Q: The target is an FMN-binding negative transcriptional regulator: MGHVSNTSAAASLYVPRFNVMDPDAVRPFVESVATAQLVTVGEDGVPDATFLPVLWEDDRLVGHLARANAHWRRIVDGSPALAIVTGPDAYISPSWYATKAEHGKVVPTWNYSVVHLRGRVCVHDDAGWVRGLVTRLTDRHESPRDEPWAVSDAPADYIEKNLRPIVGVSLLVESVEAKAKLSQNRSDEDRSGVASGLADDGRDPSSLVIS

The starting nanobody is: QVQLVESGGALVQPGGSLRLSCAASGFLYGILFMRWYRQAPGKEREWVAAIIISNGSTTYEDSVKGRFTISRDDARNTVYLQMNSLKPEDTAVYYCAANQLIPDDERGRYKFKQHWGQGTQVTVSS

This is the structural model for those sequences.
Amino acid sequence: MGHVSNTSAAASLYVPRFNVMDPDAVRPFVESVATAQLVTVGEDGVPDATFLPVLWEDDRLVGHLARANAHWRRIVDGSPALAIVTGPDAYISPSWYATKAEHGKVVPTWNYSVVHLRGRVCVHDDAGWVRGLVTRLTDRHESPRDEPWAVSDAPADYIEKNLRPIVGVSLLVESVEAKAKLSQNRSDEDRSGVASGLADDGRDPSSLVIS
Amino acid sequence: QVQLVESGGALVQPGGSLRLSCAASGFLYGILFMRWYRQAPGKEREWVAAIIISNGSTTYEDSVKGRFTISRDDARNTVYLQMNSLKPEDTAVYYCAANQLIPDDERGRYKFKQHWGQGTQVTVSS
Repeated sequence: MGHVSNTSAAASLYVPRFNVMDPDAVRPFVESVATAQLVTVGEDGVPDATFLPVLWEDDRLVGHLARANAHWRRIVDGSPALAIVTGPDAYISPSWYATKAEHGKVVPTWNYSVVHLRGRVCVHDDAGWVRGLVTRLTDRHESPRDEPWAVSDAPADYIEKNLRPIVGVSLLVESVEAKAKLSQNRSDEDRSGVASGLADDGRDPSSLVIS
Repeated sequence: QVQLVESGGALVQPGGSLRLSCAASGFLYGILFMRWYRQAPGKEREWVAAIIISNGSTTYEDSVKGRFTISRDDARNTVYLQMNSLKPEDTAVYYCAANQLIPDDERGRYKFKQHWGQGTQVTVSS
């Protein structure tokens, strides 16, 4: 199960040392974002991409595509693929830094987090597989609600009709690149200013600046 | 030093119950999920149950569903396998495995590493 592959020396998520995401944070980040761009390359060498909801289950990232989306027909089973999980991002004003008033040596930037999952992609055009995934995906997003909806709440024949237009995909994950750019190179005072500025802009600081 | 230690294997009569434990120690970070596997004599090792550490989600192989329960303690470094309604075909060495993201370079690249325990023997016999 635990195949480790260095899939490319040219894999190119640039991660300065202070922006390395804590490995204990990687899976929670992917689970919290819950969507990815799945990028595959067909036999003609041209990349295809689809944005989709995902679950990271064990060593696999799983999701589904619309059957009408030609992307799944171009997937070569077992071929290399990339899933990109992008978290919240924001412009960080230099006016939020306490050190602006001190010496003025501040510049704007963007904060963001991103995870690249690389591995081998497979298509699952199997009704049972898709039904299982849709059930788990639904339960994942409904379970925090006061009155969770479940797939079993709908008539079974209606569910089966709505499963026909979708196809499953899985990515067997072999390597991960993870970046968290959250003002880690700034002083506590600067980070406090960033948190206040983000909150004033209506943004949640907890995902956009390190505390 | 990284270590997985299983315990709780025993001889039990059909219909009986056992609780296996797997204690993980020496890990510094990054355990994503833990699994139980089993291997009967002359057979390939097969997956039994899994738990995702970050959210507690569980999955089971079909032949044990409804009879076995994987769980974890509040410390999150020990998982259990509660085995009820045991059958002779459940006889096997049970192995705990932990899957971890570990650094592959200094630039935020990670790879999976799987750790195995030494196993604990479960025998179901009248």

A: All structures and binding outcomes here come from computed predictions of the interface, not from measurements.

Q: Numbering each chain sequentially, what does the nanobody swap p.Leu101Phe do in CDR3?

A: Predicted affinity falls sharply. Leu101 rests against the target's Val26 and Val176, whereas the phenylalanine variant cannot be placed reliably. Both side chains are hydrophobic, so the rigid ring may simply be the wrong size or shape.

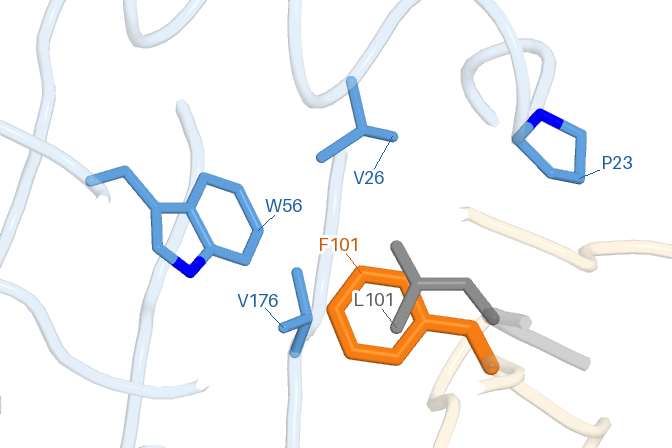
The swap p.Leu101Phe, with the old side chain gray, the new one orange, and target Pro23, Val26, Trp56 and Val176 blue. The close-ups each come from a single predicted structure, whose polar contacts are dashed; the description keeps to bonds found in a majority of the models.

Q: What about p.Lys111Arg, also in CDR3?

A: Predicted binding is about the same, so the parent sequence, meaning the best design so far, stays as it is. Either side chain only grazes target Glu174, and the positive charge is preserved.

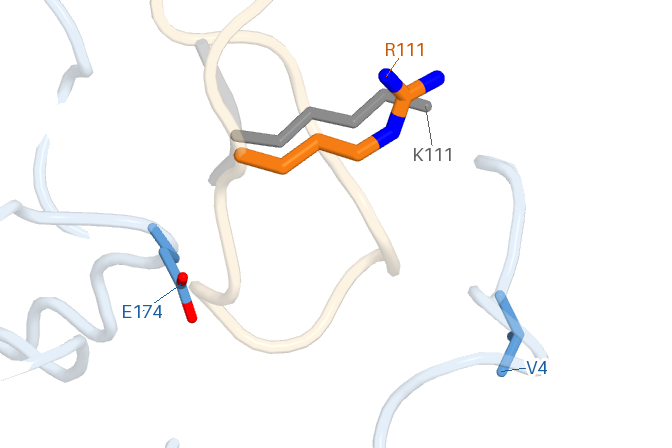
The swap p.Lys111Arg beside target Val4 and Glu174.

Q: And reversing that charge with p.Lys111Asp?

A: This variant underperforms in silico. Lysine's marginal contact gives way to an uncertain binding arrangement. Repulsion from target Glu174 is conceivable in this sequence, but so faint a contact explains little.

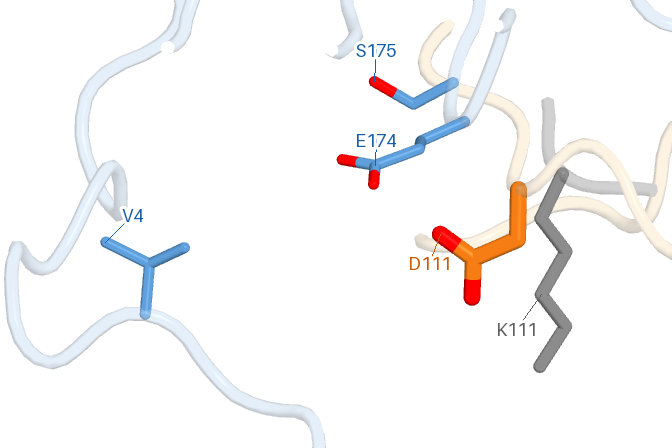
The swap p.Lys111Asp with target Val4, Glu174 and Ser175.

Q: How does p.Gly108Lys fare in the same loop?

A: It is predicted to weaken binding greatly. Gly108 makes a backbone-to-backbone hydrogen bond with target Ala178, and with lysine no dependable pose emerges. Glycine's small size and flexibility may be what allow the two backbones to meet.

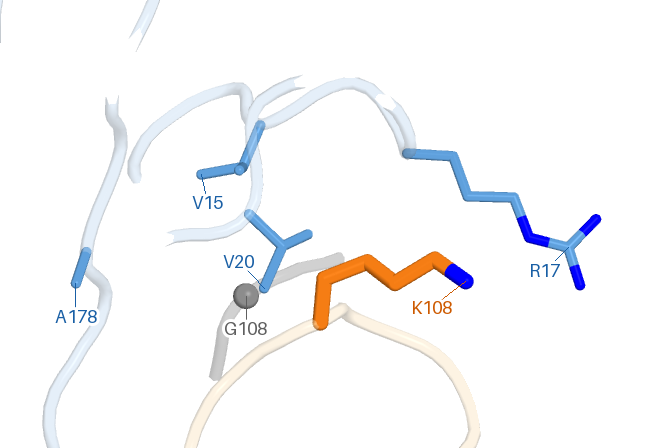
The swap p.Gly108Lys among target Val15, Arg17, Val20 and Ala178.

Q: In CDR1, what comes of p.Phe33Lys?

A: Predicted affinity falls. Phe33 lies against target Asp58 and Asp59, which might seem to invite a positive charge, yet the lysine variant has no clear placement. A hydrophobic side chain may fit here better than a flexible, charged one.

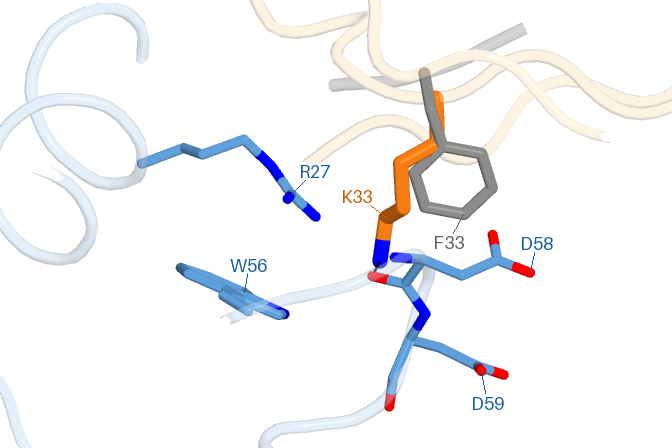
The swap p.Phe33Lys near target Arg27, Trp56, Asp58 and Asp59.

Q: Back in CDR3, what does p.Leu101Asp do?

A: The variant underperforms badly in silico. Leucine's contact with target Val26 and Val176 is replaced by no trustworthy arrangement. Burying a charge against those valines would probably be costly.

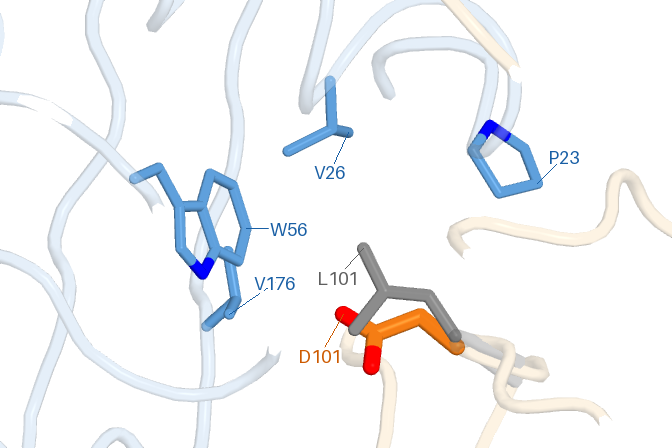
The p.Leu101Asp variant laid onto the parent sequence's pose, with target Pro23, Val26, Trp56 and Val176.

Q: What happens with p.Arg109Ala, further along CDR3?

A: Predicted affinity falls steeply. Arg109 lies along target Glu177, forms a salt bridge with it, and hydrogen-bonds to the backbone of target Ser8. Alanine has neither the reach nor the charge for that, which probably explains the loss, though its own contacts are unresolved.

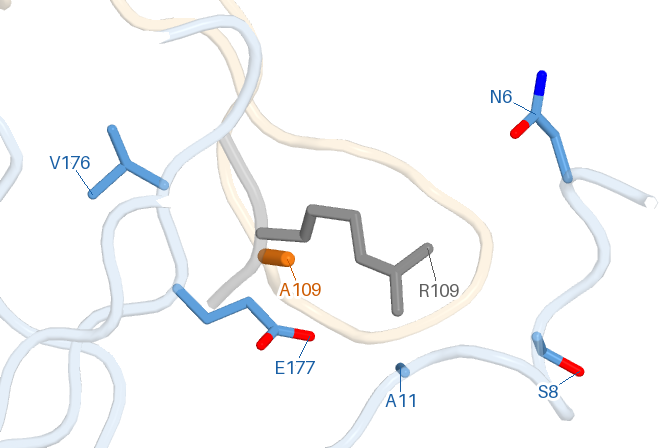
The swap p.Arg109Ala with target Ser8, Val176 and Glu177.

Q: How about p.Asn55His in CDR2?

A: It performs on a par with the parent sequence in silico and is not kept. Asparagine and histidine both hydrogen-bond to target Glu31, suggesting that either donor serves.

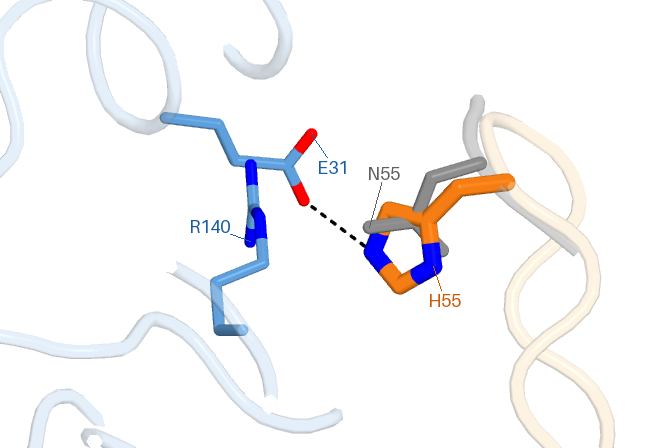
The swap p.Asn55His beside target Glu31 and Arg140.

Q: And p.Glu106Met in CDR3?

A: Predicted affinity hardly moves, and Glu106 stays. Its salt bridge with target Arg17 gives way to a glancing touch from methionine. That ion pair apparently contributes little, as often happens where water competes for the charges.

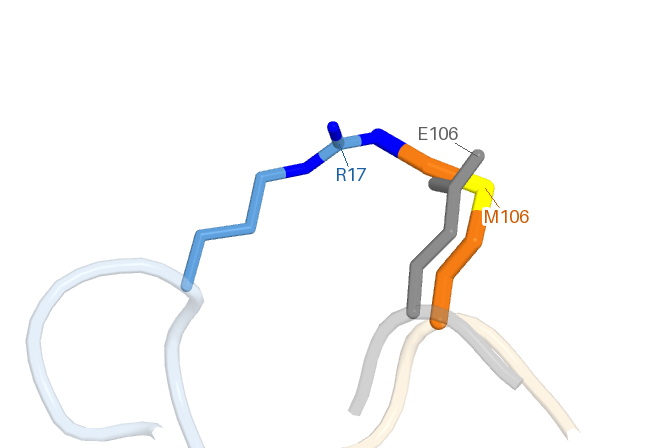
The swap p.Glu106Met next to target Arg17.

Q: What if CDR3 takes p.Leu101Asp, p.Arg107Lys and p.Arg109Tyr together?

A: The combination is predicted to weaken binding severely, and its pose is uncertain. It removes leucine from target Val26 and Val176 and the positive charge from target Glu177, while Arg107 only skims target Tyr14, Val15 and Val20. Since p.Leu101Asp is very damaging alone, it could suffice, and the other swaps cannot be judged separately.

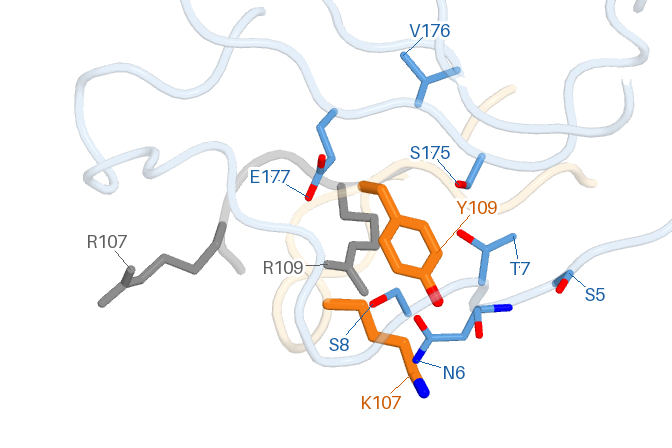
The swaps p.Arg109Tyr and p.Arg107Lys laid onto the parent sequence's pose, with target Ser8, Ser175, Val176 and Glu177.

Q: What about p.Asn55Asp in CDR2 with p.Arg107Tyr and p.Gly108Tyr in CDR3?

A: This variant underperforms in silico, with no settled position on the target. Aspartate puts a negative charge where Asn55 bonds to target Glu31, and tyrosines replace both the lightly engaged Arg107 and the glycine bonded to target Ala178. Repulsion or crowding could be responsible, but no swap is isolated.

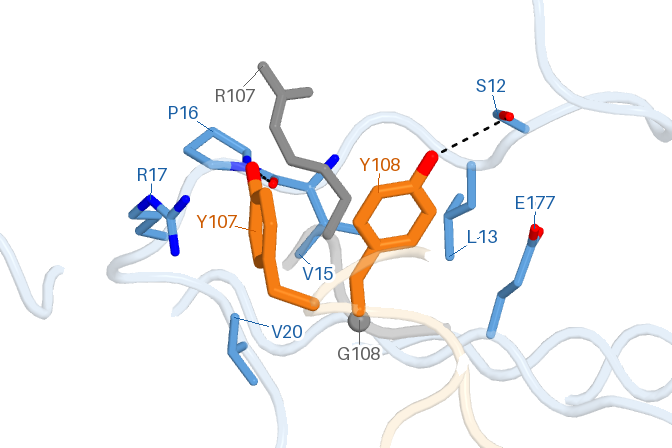
The swaps p.Gly108Tyr and p.Arg107Tyr near target Val15, Arg17, Val20 and Glu177.

Q: And the CDR3 set p.Leu101Ala, p.Arg107Met and p.Tyr110Phe?

A: Predicted affinity falls a long way. In the parent sequence, Tyr110 touches target Pro23, pairs its backbone with target Val176 and hydrogen-bonds to the backbone of target Met21. Phenylalanine lacks the hydroxyl for that last bond, alanine offers the target's valines less surface than leucine, and methionine alters a marginal contact. The first two are plausible causes, but the variant's geometry is unclear and the blame cannot be divided.

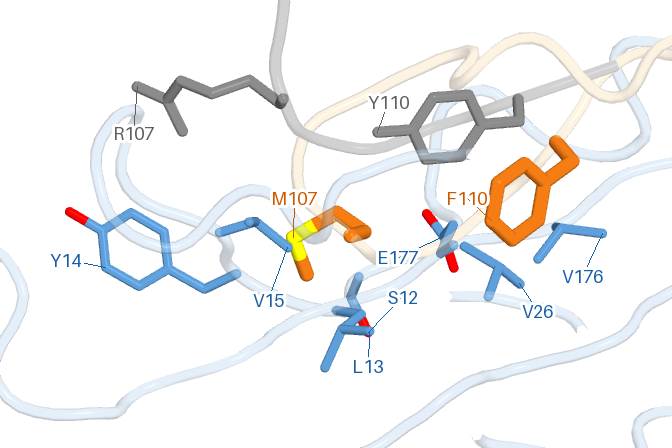
The swaps p.Tyr110Phe and p.Arg107Met laid onto the parent sequence's pose, with target Tyr14, Val15, Val26 and Val176.

Q: What does p.Tyr29Ser do in CDR1?

A: It outperforms the starting design in silico and becomes the parent sequence. Tyr29 leans on target Pro23, whereas serine hydrogen-bonds to neighbouring Asp24. A small polar side chain may suit this acidic spot on the helix better than a large ring.

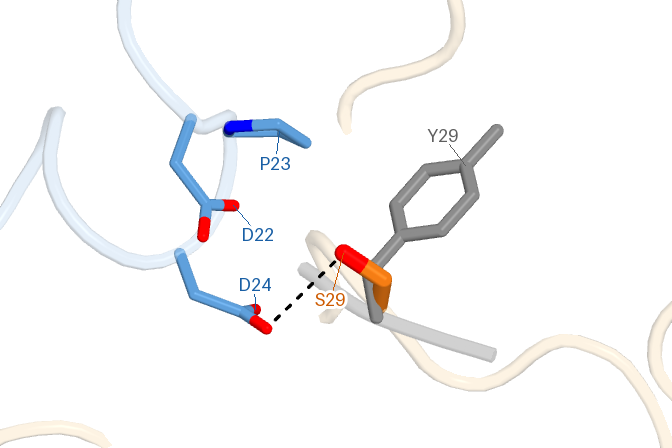
The swap p.Tyr29Ser with target Asp22, Pro23 and Asp24.

Q: With Ser29 in the binder, how does p.Arg109Asp fare?

A: It is predicted to weaken binding drastically. Arginine still contacts target Glu177 and forms the salt bridge, while the aspartate variant finds no convincing pose. Turning an attractive pair into two negative charges is a likely reason.

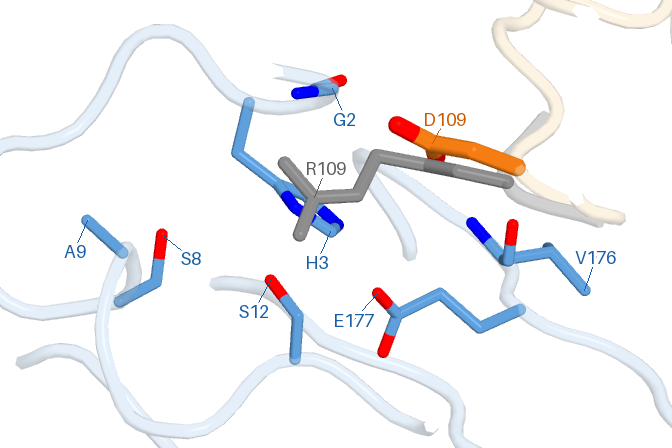
The swap p.Arg109Asp near target Ser8, Val176 and Glu177.

Q: What about p.Gly30Tyr in CDR1 with p.Gly108Ile and p.Phe112Leu in CDR3?

A: The variant underperforms by a wide margin in silico. The binder's Gly30 and Gly108 bond through their backbones to target Asp24 and Ala178 respectively, and Phe112 sits against target Trp56 and Val173. The new contacts cannot be read reliably. Bulk at either glycine might distort its loop, but the three effects are inseparable.

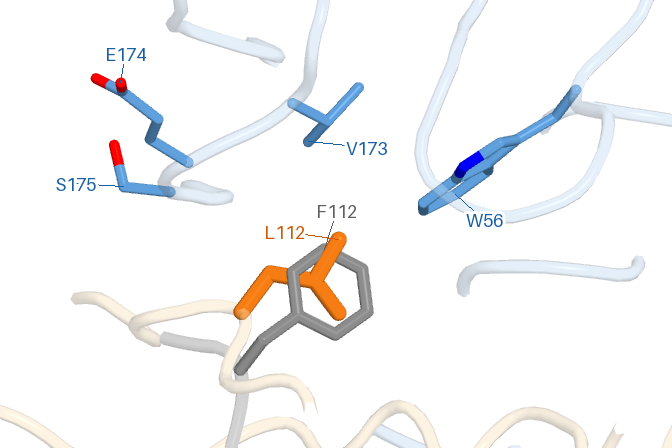
The swap p.Phe112Leu with target Trp56, Val173, Glu174 and Ser175.

Q: And p.Arg109Met on its own?

A: Predicted affinity falls, though less than with aspartate. Methionine still lies along target Glu177 but forms no salt bridge. Elsewhere, binder Tyr110 gains packing against target Val176, and binder Asn55 loses its hydrogen bond to target Glu31. A long side chain seems to do part of arginine's job, with charge supplying more.

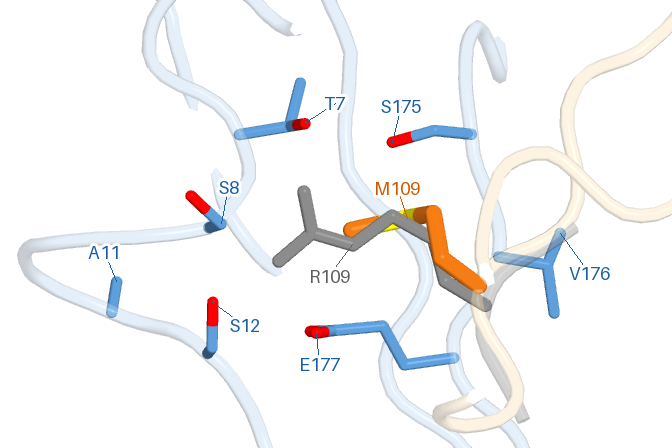
The swap p.Arg109Met beside target Ser8, Ser175, Val176 and Glu177.

Q: What comes of p.Phe33Ile in CDR1?

A: Predicted affinity rises sharply, and Ile33 joins Ser29 in the parent sequence. Phenylalanine contacts target Asp58 and Asp59, while isoleucine keeps only Asp58. Meanwhile binder Phe112 leaves target Trp56 and gains contact with target Glu174 and Val176. The smaller hydrophobic residue may let CDR3 settle against that strand, since its own contacts do not explain the gain.

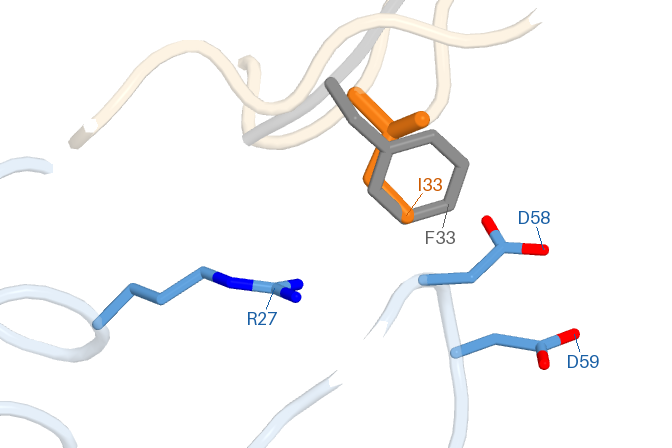
The swap p.Phe33Ile with target Arg27, Asp58 and Asp59.

Q: How do p.Pro103Trp, p.Lys111Asp and p.Phe112Val fare together in CDR3?

A: They are predicted to strengthen binding, and all are carried forward. Trp103 reaches target Val20, where proline has no lasting contact. Val112 keeps phenylalanine's contacts with target Val173 and Glu174, gives up Val176, and adds a backbone-to-backbone hydrogen bond with Glu174. Asp111 only brushes target Glu174 and Ser175, replacing a lysine that is essentially free of the target.

The rest of the loop adjusts too. Binder Leu101 gains target Pro23, binder Tyr110 gains target Val20, and binder Arg109 shifts from target Glu177 to Ser175, while binder Gly108 loses its bond to target Ala178. No single swap can take the credit. As p.Lys111Asp alone underperforms in silico in the starting design, its effect either depends on context or is outweighed here.

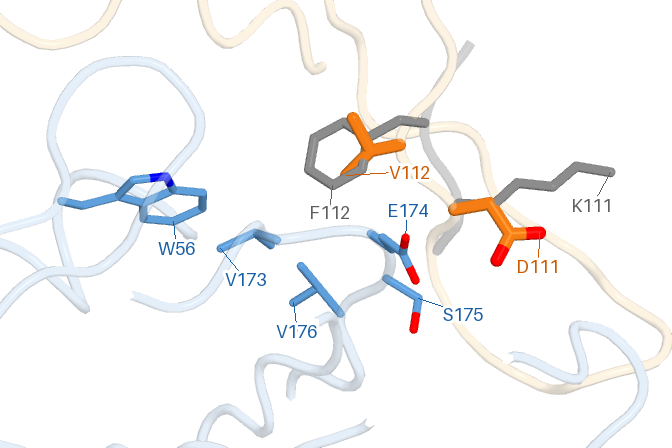
The swaps p.Phe112Val and p.Lys111Asp with target Trp56, Val173, Glu174, Ser175 and Val176.

Q: Which design ranks highest overall?

A: The one carrying p.Tyr29Ser, p.Phe33Ile, p.Pro103Trp, p.Lys111Asp and p.Phe112Val. It far outperforms the start in silico, and its interface is predicted with confidence.

Its sequence is: QVQLVESGGALVQPGGSLRLSCAASGFLSGILIMRWYRQAPGKEREWVAAIIISNGSTTYEDSVKGRFTISRDDARNTVYLQMNSLKPEDTAVYYCAANQLIWDDERGRYDVKQHWGQGTQVTVSS

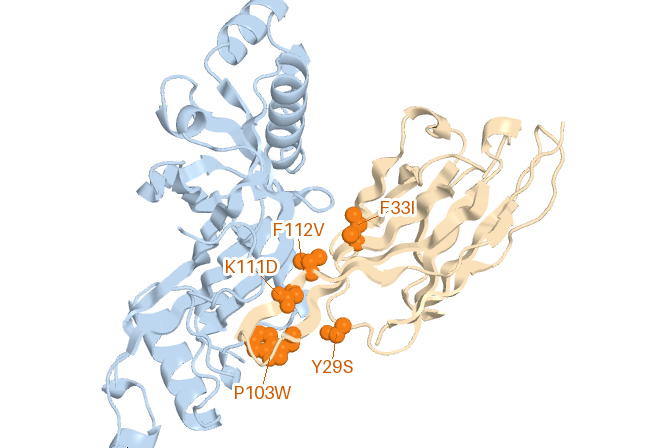
The whole final complex, with the target pale blue, the binder pale orange and side chains that differ from the start as orange spheres.

Q: What does this target want from a binder?

A: The predictions favor a CDR3 that covers the target's hydrophobic Val20, Pro23, Val26 and Val176 and pairs its backbone with the strand at Glu174 and Val176. In the binder, that means a medium aliphatic side chain at 101, as in leucine, and Tyr110 with its ring and hydroxyl. Trp103 and Val112 extend this surface, although they are supported only as part of a combination. Position 109 does best with long, positive arginine, even though its salt bridge is absent from the final model.

In the binder's CDR1, the predictions favor small, polar serine at 29 and compact, hydrophobic isoleucine at 33. Nearby, Gly30 bonds to target Asp24, a hydrogen-bond donor at 55 meets target Glu31, and Ser54 bonds to the same glutamate. Binder Leu32 and Ile52 rest on target Arg27, and binder Arg35 pairs with target Asp58 and Asp59, though no variant tests these three or Ser54.

The predictions argue against an aromatic ring or an acid at binder position 101, lysine at 33, short or acidic residues at 109, and bulky replacements for Gly108. They also caution against matching charges by proximity alone, since lysine beside the target's two aspartates lowers predicted affinity, while losing the salt bridge to target Arg17 leaves it about the same.